# Fitting a helical minibinder to a bacterial nuclease

The site on this putative pre-16S rRNA nuclease from bacteria posed a problem of mixed chemistry. Leucine, isoleucine and valine side chains lay close to charged and hydroxyl-bearing ones, so a binder had to cover nonpolar surface without stranding polar groups away from water or a partner.

Target sequence: MRILGLDYGEKRIGVALCDELGLTAQALTTVIRKSWRNDVGIIASLVRTYDVEKIVIGYPLRLDGTEGIQCEKVVRFARRLEAALGIPVIRWDETLTTKEAEEILSRSGVPPRKRRGVVDRLAASLILQSYLDAISQEKIPSDACDANES

Starting binder, 67 residues with two helices at the interface: QSDEERRRILRRLLRILKDFFIKIVKRVYERYGKSDDDDDDEFIRALLKVFTRYKRYKRAIIRRVQQ

Co-folded model of the target and the binder:
Amino acid sequence: MRILGLDYGEKRIGVALCDELGLTAQALTTVIRKSWRNDVGIIASLVRTYDVEKIVIGYPLRLDGTEGIQCEKVVRFARRLEAALGIPVIRWDETLTTKEAEEILSRSGVPPRKRRGVVDRLAASLILQSYLDAISQEKIPSDACDANES
Amino acid sequence: QSDEERRRILRRLLRILKDFFIKIVKRVYERYGKSDDDDDDEFIRALLKVFTRYKRYKRAIIRRVQQ
């Protein structure tokens, strides 16, 4: 029904939600991390509110495709979250970092004030959107789908 | 030596890709991002499409060079 996307970070967790048709991702909120109980409580509330059936969490791979140090933290968090909430938590490829997205925006002329808010909303949305595109790709490639929509 | 050359080629290709996408993002910002009275939803939605494609091409380049 609905799928929640998470951009797991040391201090913040970016949150995105898909539309009711499961086609597009949109930024929902940002969780300011405090403790496991606080963080999972907020996510649990979102899961209840939006009738979420699945969570997709960013899985940070290195430039060469190998797992980075952050991967262990993500795996542990995802396992605890799945056990606590009783719904699937899927790890998904995160080849574009928040730092890289901010760099591109900066070099494109986006001012610092706008960059911060945009990057936070974009990062979680990118994780979720790439997952949604991948599961639809078994039927129609995302590039072909975009071309057909126009 | 072979690994070093592969990394050099990868870095060069990713720089070219990034520079190309910076031009695209600049155009998106000019079209959707400068209005003070608009929320950022259209800008974010357009950026999402562009960055999704950037990620895909980046992944393809990495995979090609590692082969």

All structures and binding effects described here were predicted by computer, and none was measured in a laboratory. Each variant was made from the best design so far and compared with it. Target residues are labelled as such, and all others belong to the binder.

## Around the target's 109–111 loop

The first variant, D40S with D41N and F43L, was predicted to be harmless. On helix 2, D40 and D41 gave up salt bridges to target K114 and R121. F43 had rested against target K114 and V118, whereas leucine only grazed the valine. These salt bridges seemed dispensable, although a new one between K55 and target E94 may have compensated. With no net gain, the swaps were dropped.

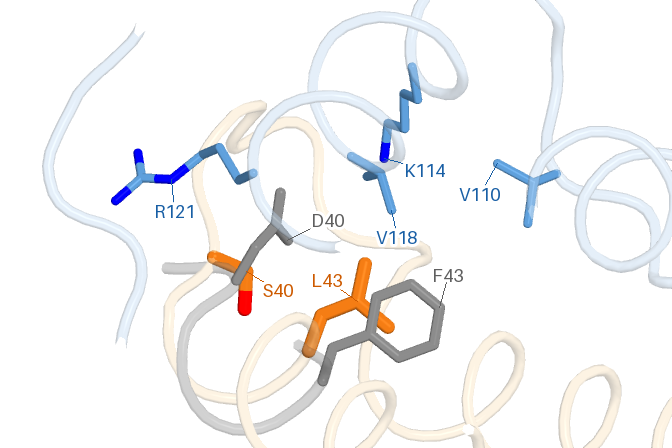
F43L and D40S, with old side chains in gray and new ones in orange, near target V110, K114, V118 and R121 in blue. Here and below, any dashes link polar atoms that lie close in one sampled model; the text goes by what most predictions agree on, which may be fewer bonds.

Combining K26Q, Y29W and F43S was predicted to be harmful. Glutamine kept the contact with target S108, while tryptophan held on to target V110 and P111 and traded target G109 for K114. Serine 43 made no lasting contact, the binder shifted, and both G33 and D40 lost their bonds to target K114. Since leucine had been tolerated at 43, removing nonpolar bulk there was a plausible cause, but the tryptophan could also have been responsible.

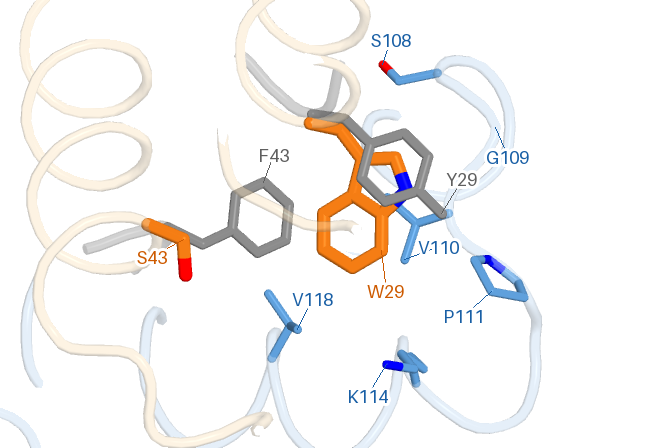
Y29W and F43S beside target S108 to P111, K114 and V118.

On its own, K26H left predicted binding essentially unchanged. This helix 1 histidine lay against target S108, as lysine had, and added a hydrogen bond to its backbone. Such a bond may do little more than replace one with water, and the starting design remained the best so far.

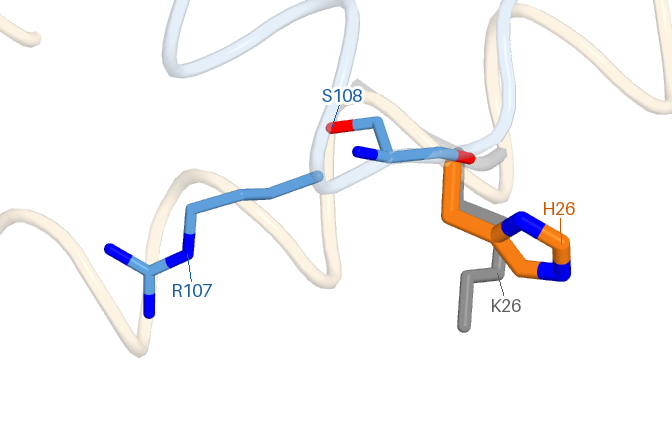
K26H next to target R107 and S108.

## The face of the target's helices

The conservative swaps V25I, I44L and K58R were computed to be harmless, though they brought no gain. Residue 25 kept target S108 but lost target I104, and residue 44 moved from target V118 toward L122 while staying on target R121. Arginine 58 preserved the salt bridge to target E100 without the hydrogen bond to target T95. Similar chemistry apparently allowed a similar fit.

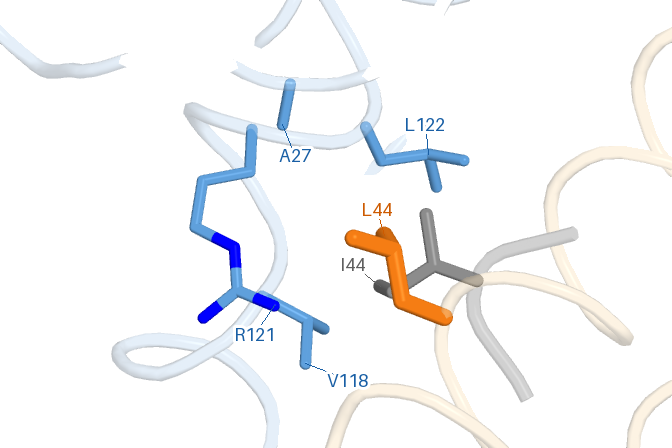
I44L among target V118, R121 and L122.

For K18I, Y29V and F51V together, the predicted effect was severely harmful. F51 had reached from helix 2 into a nonpolar patch formed by target L96, A101, I104, L105, L122 and L126, but valine touched only the last of these. Isoleucine 18 could not replace the salt bridges to target E100 and E103, and valine 29 left the loop for target S108. Uncovering the patch was probably costly, though its share could not be separated from the other losses.

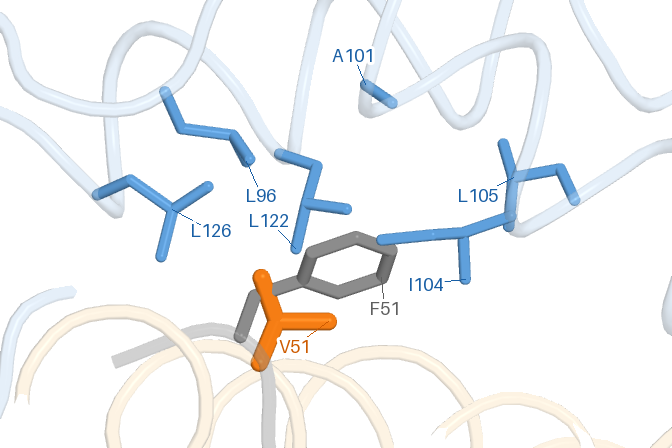
F51V with target L96, A101, I104, L105, L122 and L126.

A variant carrying V25N, G33D and I44Y was predicted to be neutral and was not kept. Asparagine 25 only brushed target I104 and S108. Residue 33 lost its backbone hydrogen bond to target K114, which bonded to the binder's Y32 instead. Tyrosine 44 lay along target R121 and L122 and formed a hydrogen bond with target S125, so gains and losses may have cancelled.

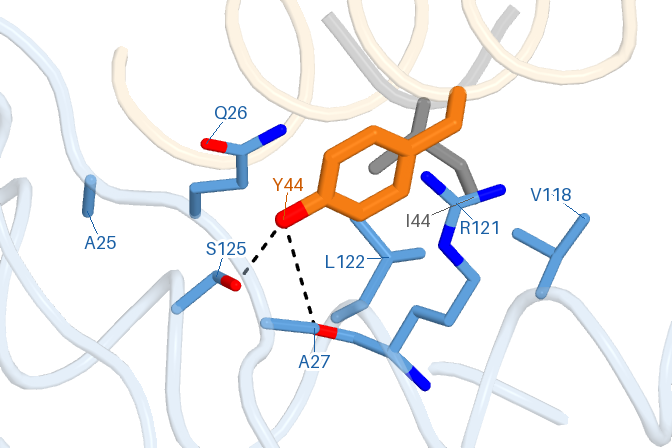
I44Y near target V118, R121, L122 and S125.

When V25N came with L47M and I62K, the combination was predicted to be harmful. Asparagine now hydrogen-bonded to target S108, while I22 stopped packing against that serine. Methionine 47 touched target L105 and L122 just as leucine had, and residue 62 had no stable target contact before or after. V25N had already been tolerated in other company, and these contacts did not clearly explain the decline.

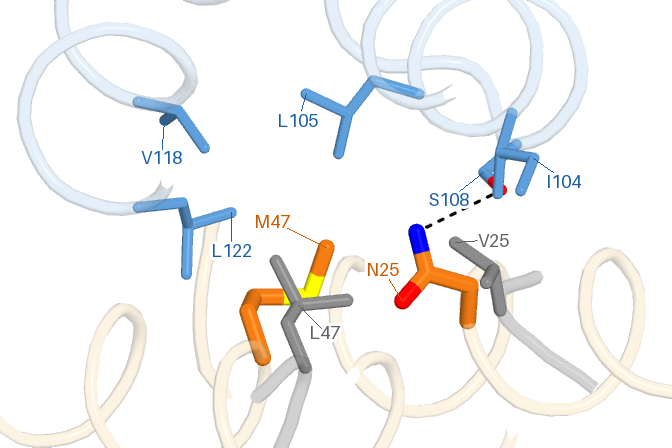
V25N and L47M with target I104, L105, S108, V118 and L122.

The single swap L48F was harmless in the prediction, but no improvement. The ring retained leucine's contacts with target L122, S125 and L126 and extended to target Q129. There appeared to be room for a larger side chain, yet filling it was not enough to displace the starting design.

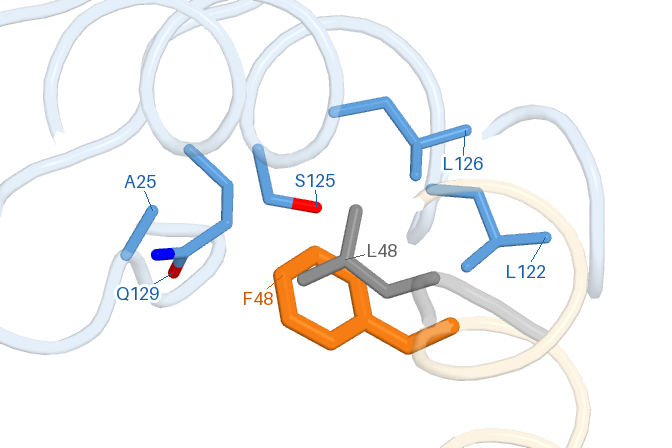
L48F alongside target L122, S125, L126 and Q129.

## The target's 92–96 stretch and the binder's loop

K55V was predicted to be helpful and became part of the best design so far. Lysine 55, on helix 2, had touched target L96. Valine sat against both target T95 and L96, and the nearby K58 also settled onto that threonine. A short, branched side chain probably suited these methyl-bearing neighbors, covering them without drawing a charge out of water.

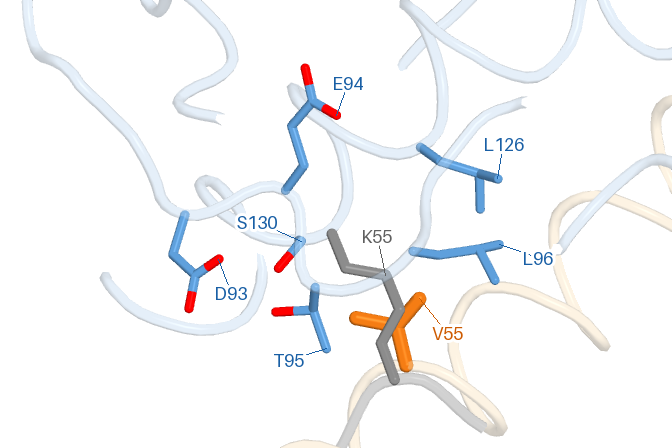
K55V beside target D93, E94, T95 and L96.

Adding D36E made no appreciable difference to predicted binding, and it was dropped. Neither acid engaged the target steadily from this position in the binder's loop. A salt bridge appeared elsewhere, between R56 and target D133, without evident benefit.

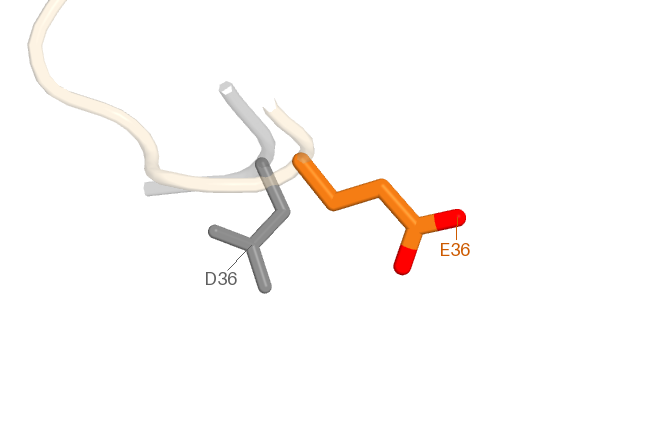
D36E, with no target residue near enough to be drawn.

Together, I44F, F51H and V55Q were predicted to be very harmful. Residue 44 still leaned on target R121, but histidine 51 kept only target L126 from the nonpolar patch. Glutamine 55 left target T95 and L96, and Y54 and K58 lost their hold on the same stretch. Both variants that replaced F51 had fared very poorly, suggesting a need for size and hydrophobicity together, although neither tested that position alone.

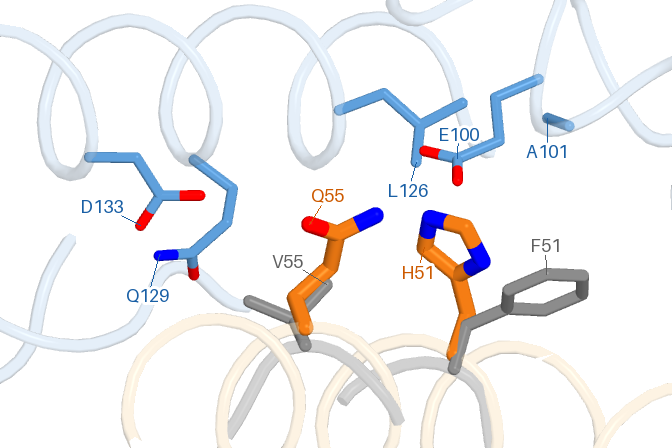
F51H and V55Q, with the old binder overlaid on the new pose, near target E100, A101, L126, Q129 and D133.

Trimming one side chain with R59A was also computed to be harmful. In the best design so far, R59 lay against target T95 and hydrogen-bonded to it, to target S130 and to the backbone of target D93. Alanine did none of this, and V55 and K58 no longer packed against the threonine. The long polar side chain seemed to steady this section of helix 2.

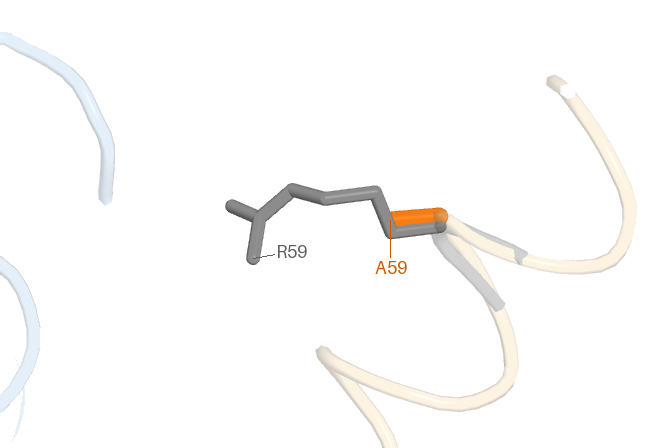
R59A, with the old binder overlaid on the new pose and no target residue within drawing range.

## The target's 63–64 loop and the surface along helix 2

The combination of R7M, D40E and L48F was predicted to be helpful, and all three swaps were carried forward with K55V. R7 had lacked a steady partner, whereas methionine reached from helix 1 to target L63 and D64. I62 joined it on that leucine. Residue 40 switched its salt bridge from target K114 to R121, and F48 again extended to target Q129. Because L48F alone had been neutral in the starting design, the new cover over target L63 was an attractive explanation, but no single swap could be credited.

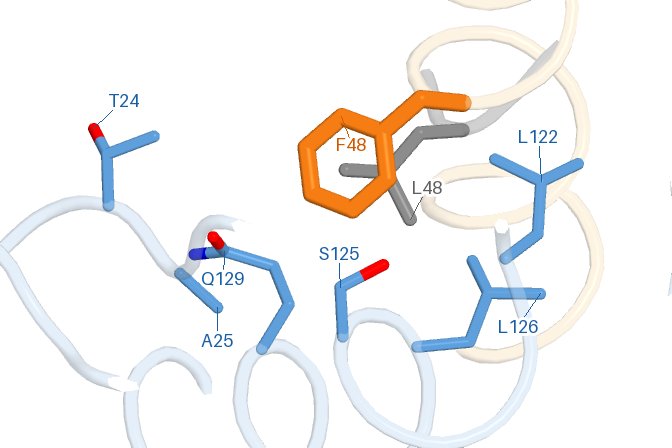
L48F with target T24, A25, L122, S125, L126 and Q129.

Q66F came out as harmless in the prediction and was not retained. Near the binder's C terminus, glutamine had only skimmed target L63 and D64, and phenylalanine found no stable contact. Extra hydrophobicity presumably offered little without a surface to rest on.

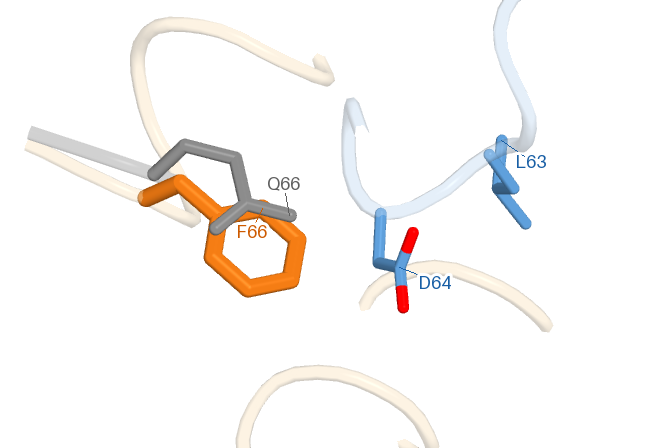
Q66F near target L63 and D64.

Predicted binding held level with R59K, so arginine stayed. In this design it touched target W92 and T95 and hydrogen-bonded to the threonine. Lysine still lay against target T95 and bonded to target S130 instead. Set beside the alanine result, this suggested that a long, positively charged hydrogen-bond donor was sufficient.

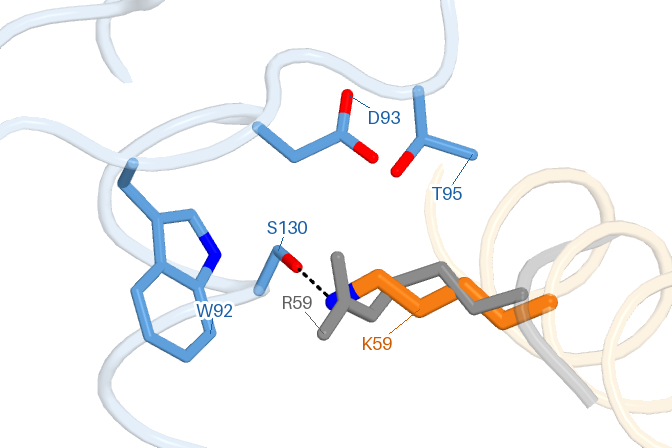
R59K among target W92, D93, T95 and S130.

Joining I16E to R59K and Q66F was likewise predicted to be harmless, leaving the best design so far in place. Neither isoleucine nor glutamate at 16, on helix 1, engaged the target. Lysine 59 repeated its contacts with target T95 and S130, and phenylalanine 66 again had no steady partner, consistent with the two separate tests.

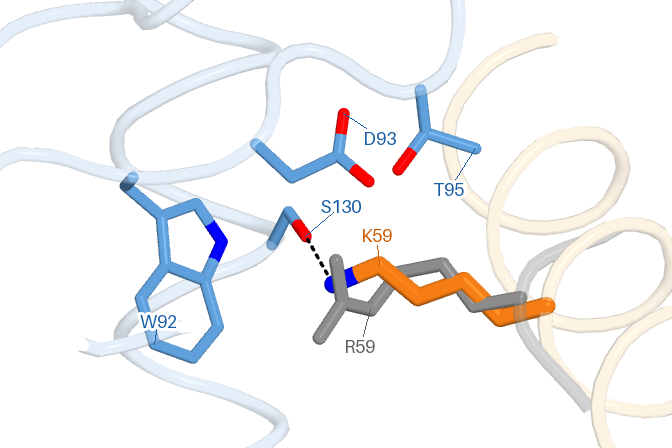
R59K in the three-swap variant, with target W92, D93, T95 and S130.

L10S, L14V and F48L, made together, were predicted to be harmful. Both helix 1 leucines had rested on target L63, and neither shorter replacement held that contact. Returning to leucine at 48 gave up target Q129, while I44 lost target L122. The result fitted a role for the cover over target L63, though the reversal at 48 may also have contributed.

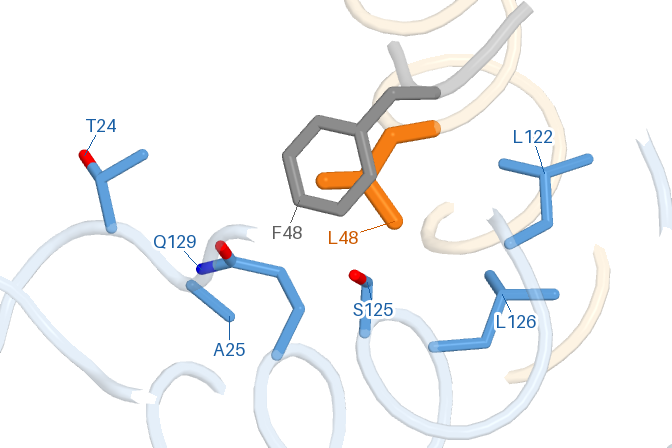
F48L beside target L122, S125, L126 and Q129.

## The whole interface

The best design overall carried R7M, D40E, L48F and K55V. It was predicted to bind far better than the starting design, and its interface was modelled with confidence.

Final sequence: QSDEERMRILRRLLRILKDFFIKIVKRVYERYGKSDDDDEDEFIRALFKVFTRYVRYKRAIIRRVQQ

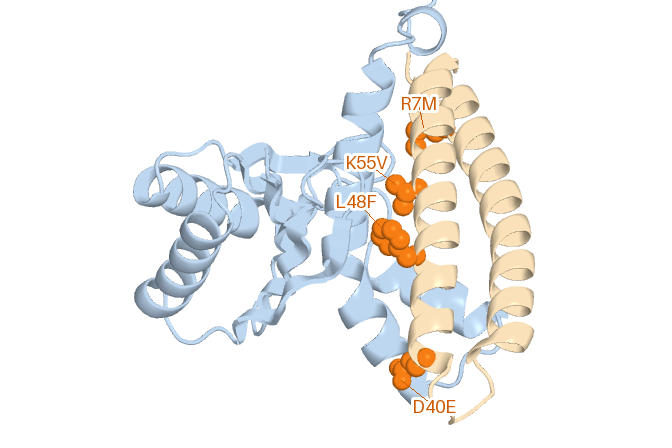
The final complex, with the target in pale blue, the binder in pale orange and the side chains that differ from the start as orange spheres.

For this target, the predictions favored a nonpolar center: phenylalanine at 51 against target L96, I104, L105, L122 and L126, flanked by L47 and a large hydrophobic residue at 48. Beside target T95, single swaps supported a compact valine at 55 and a long arginine or lysine at 59. Combined swaps pointed less directly to nonpolar side chains at 7, 10 and 14, long enough to reach target L63.

Position 44 accepted several bulky side chains, and the salt bridges from 40 and 41 appeared negotiable in the starting design. The predictions argued against alanine at 59, and against combinations that made 51 smaller or more polar, put serine at 43, or shortened 10 and 14. K18 and Y29 were changed only in variants predicted to be harmful, so keeping a positive charge by target E100 and E103, and a tyrosine on the target's 109–111 loop, remained the cautious choice.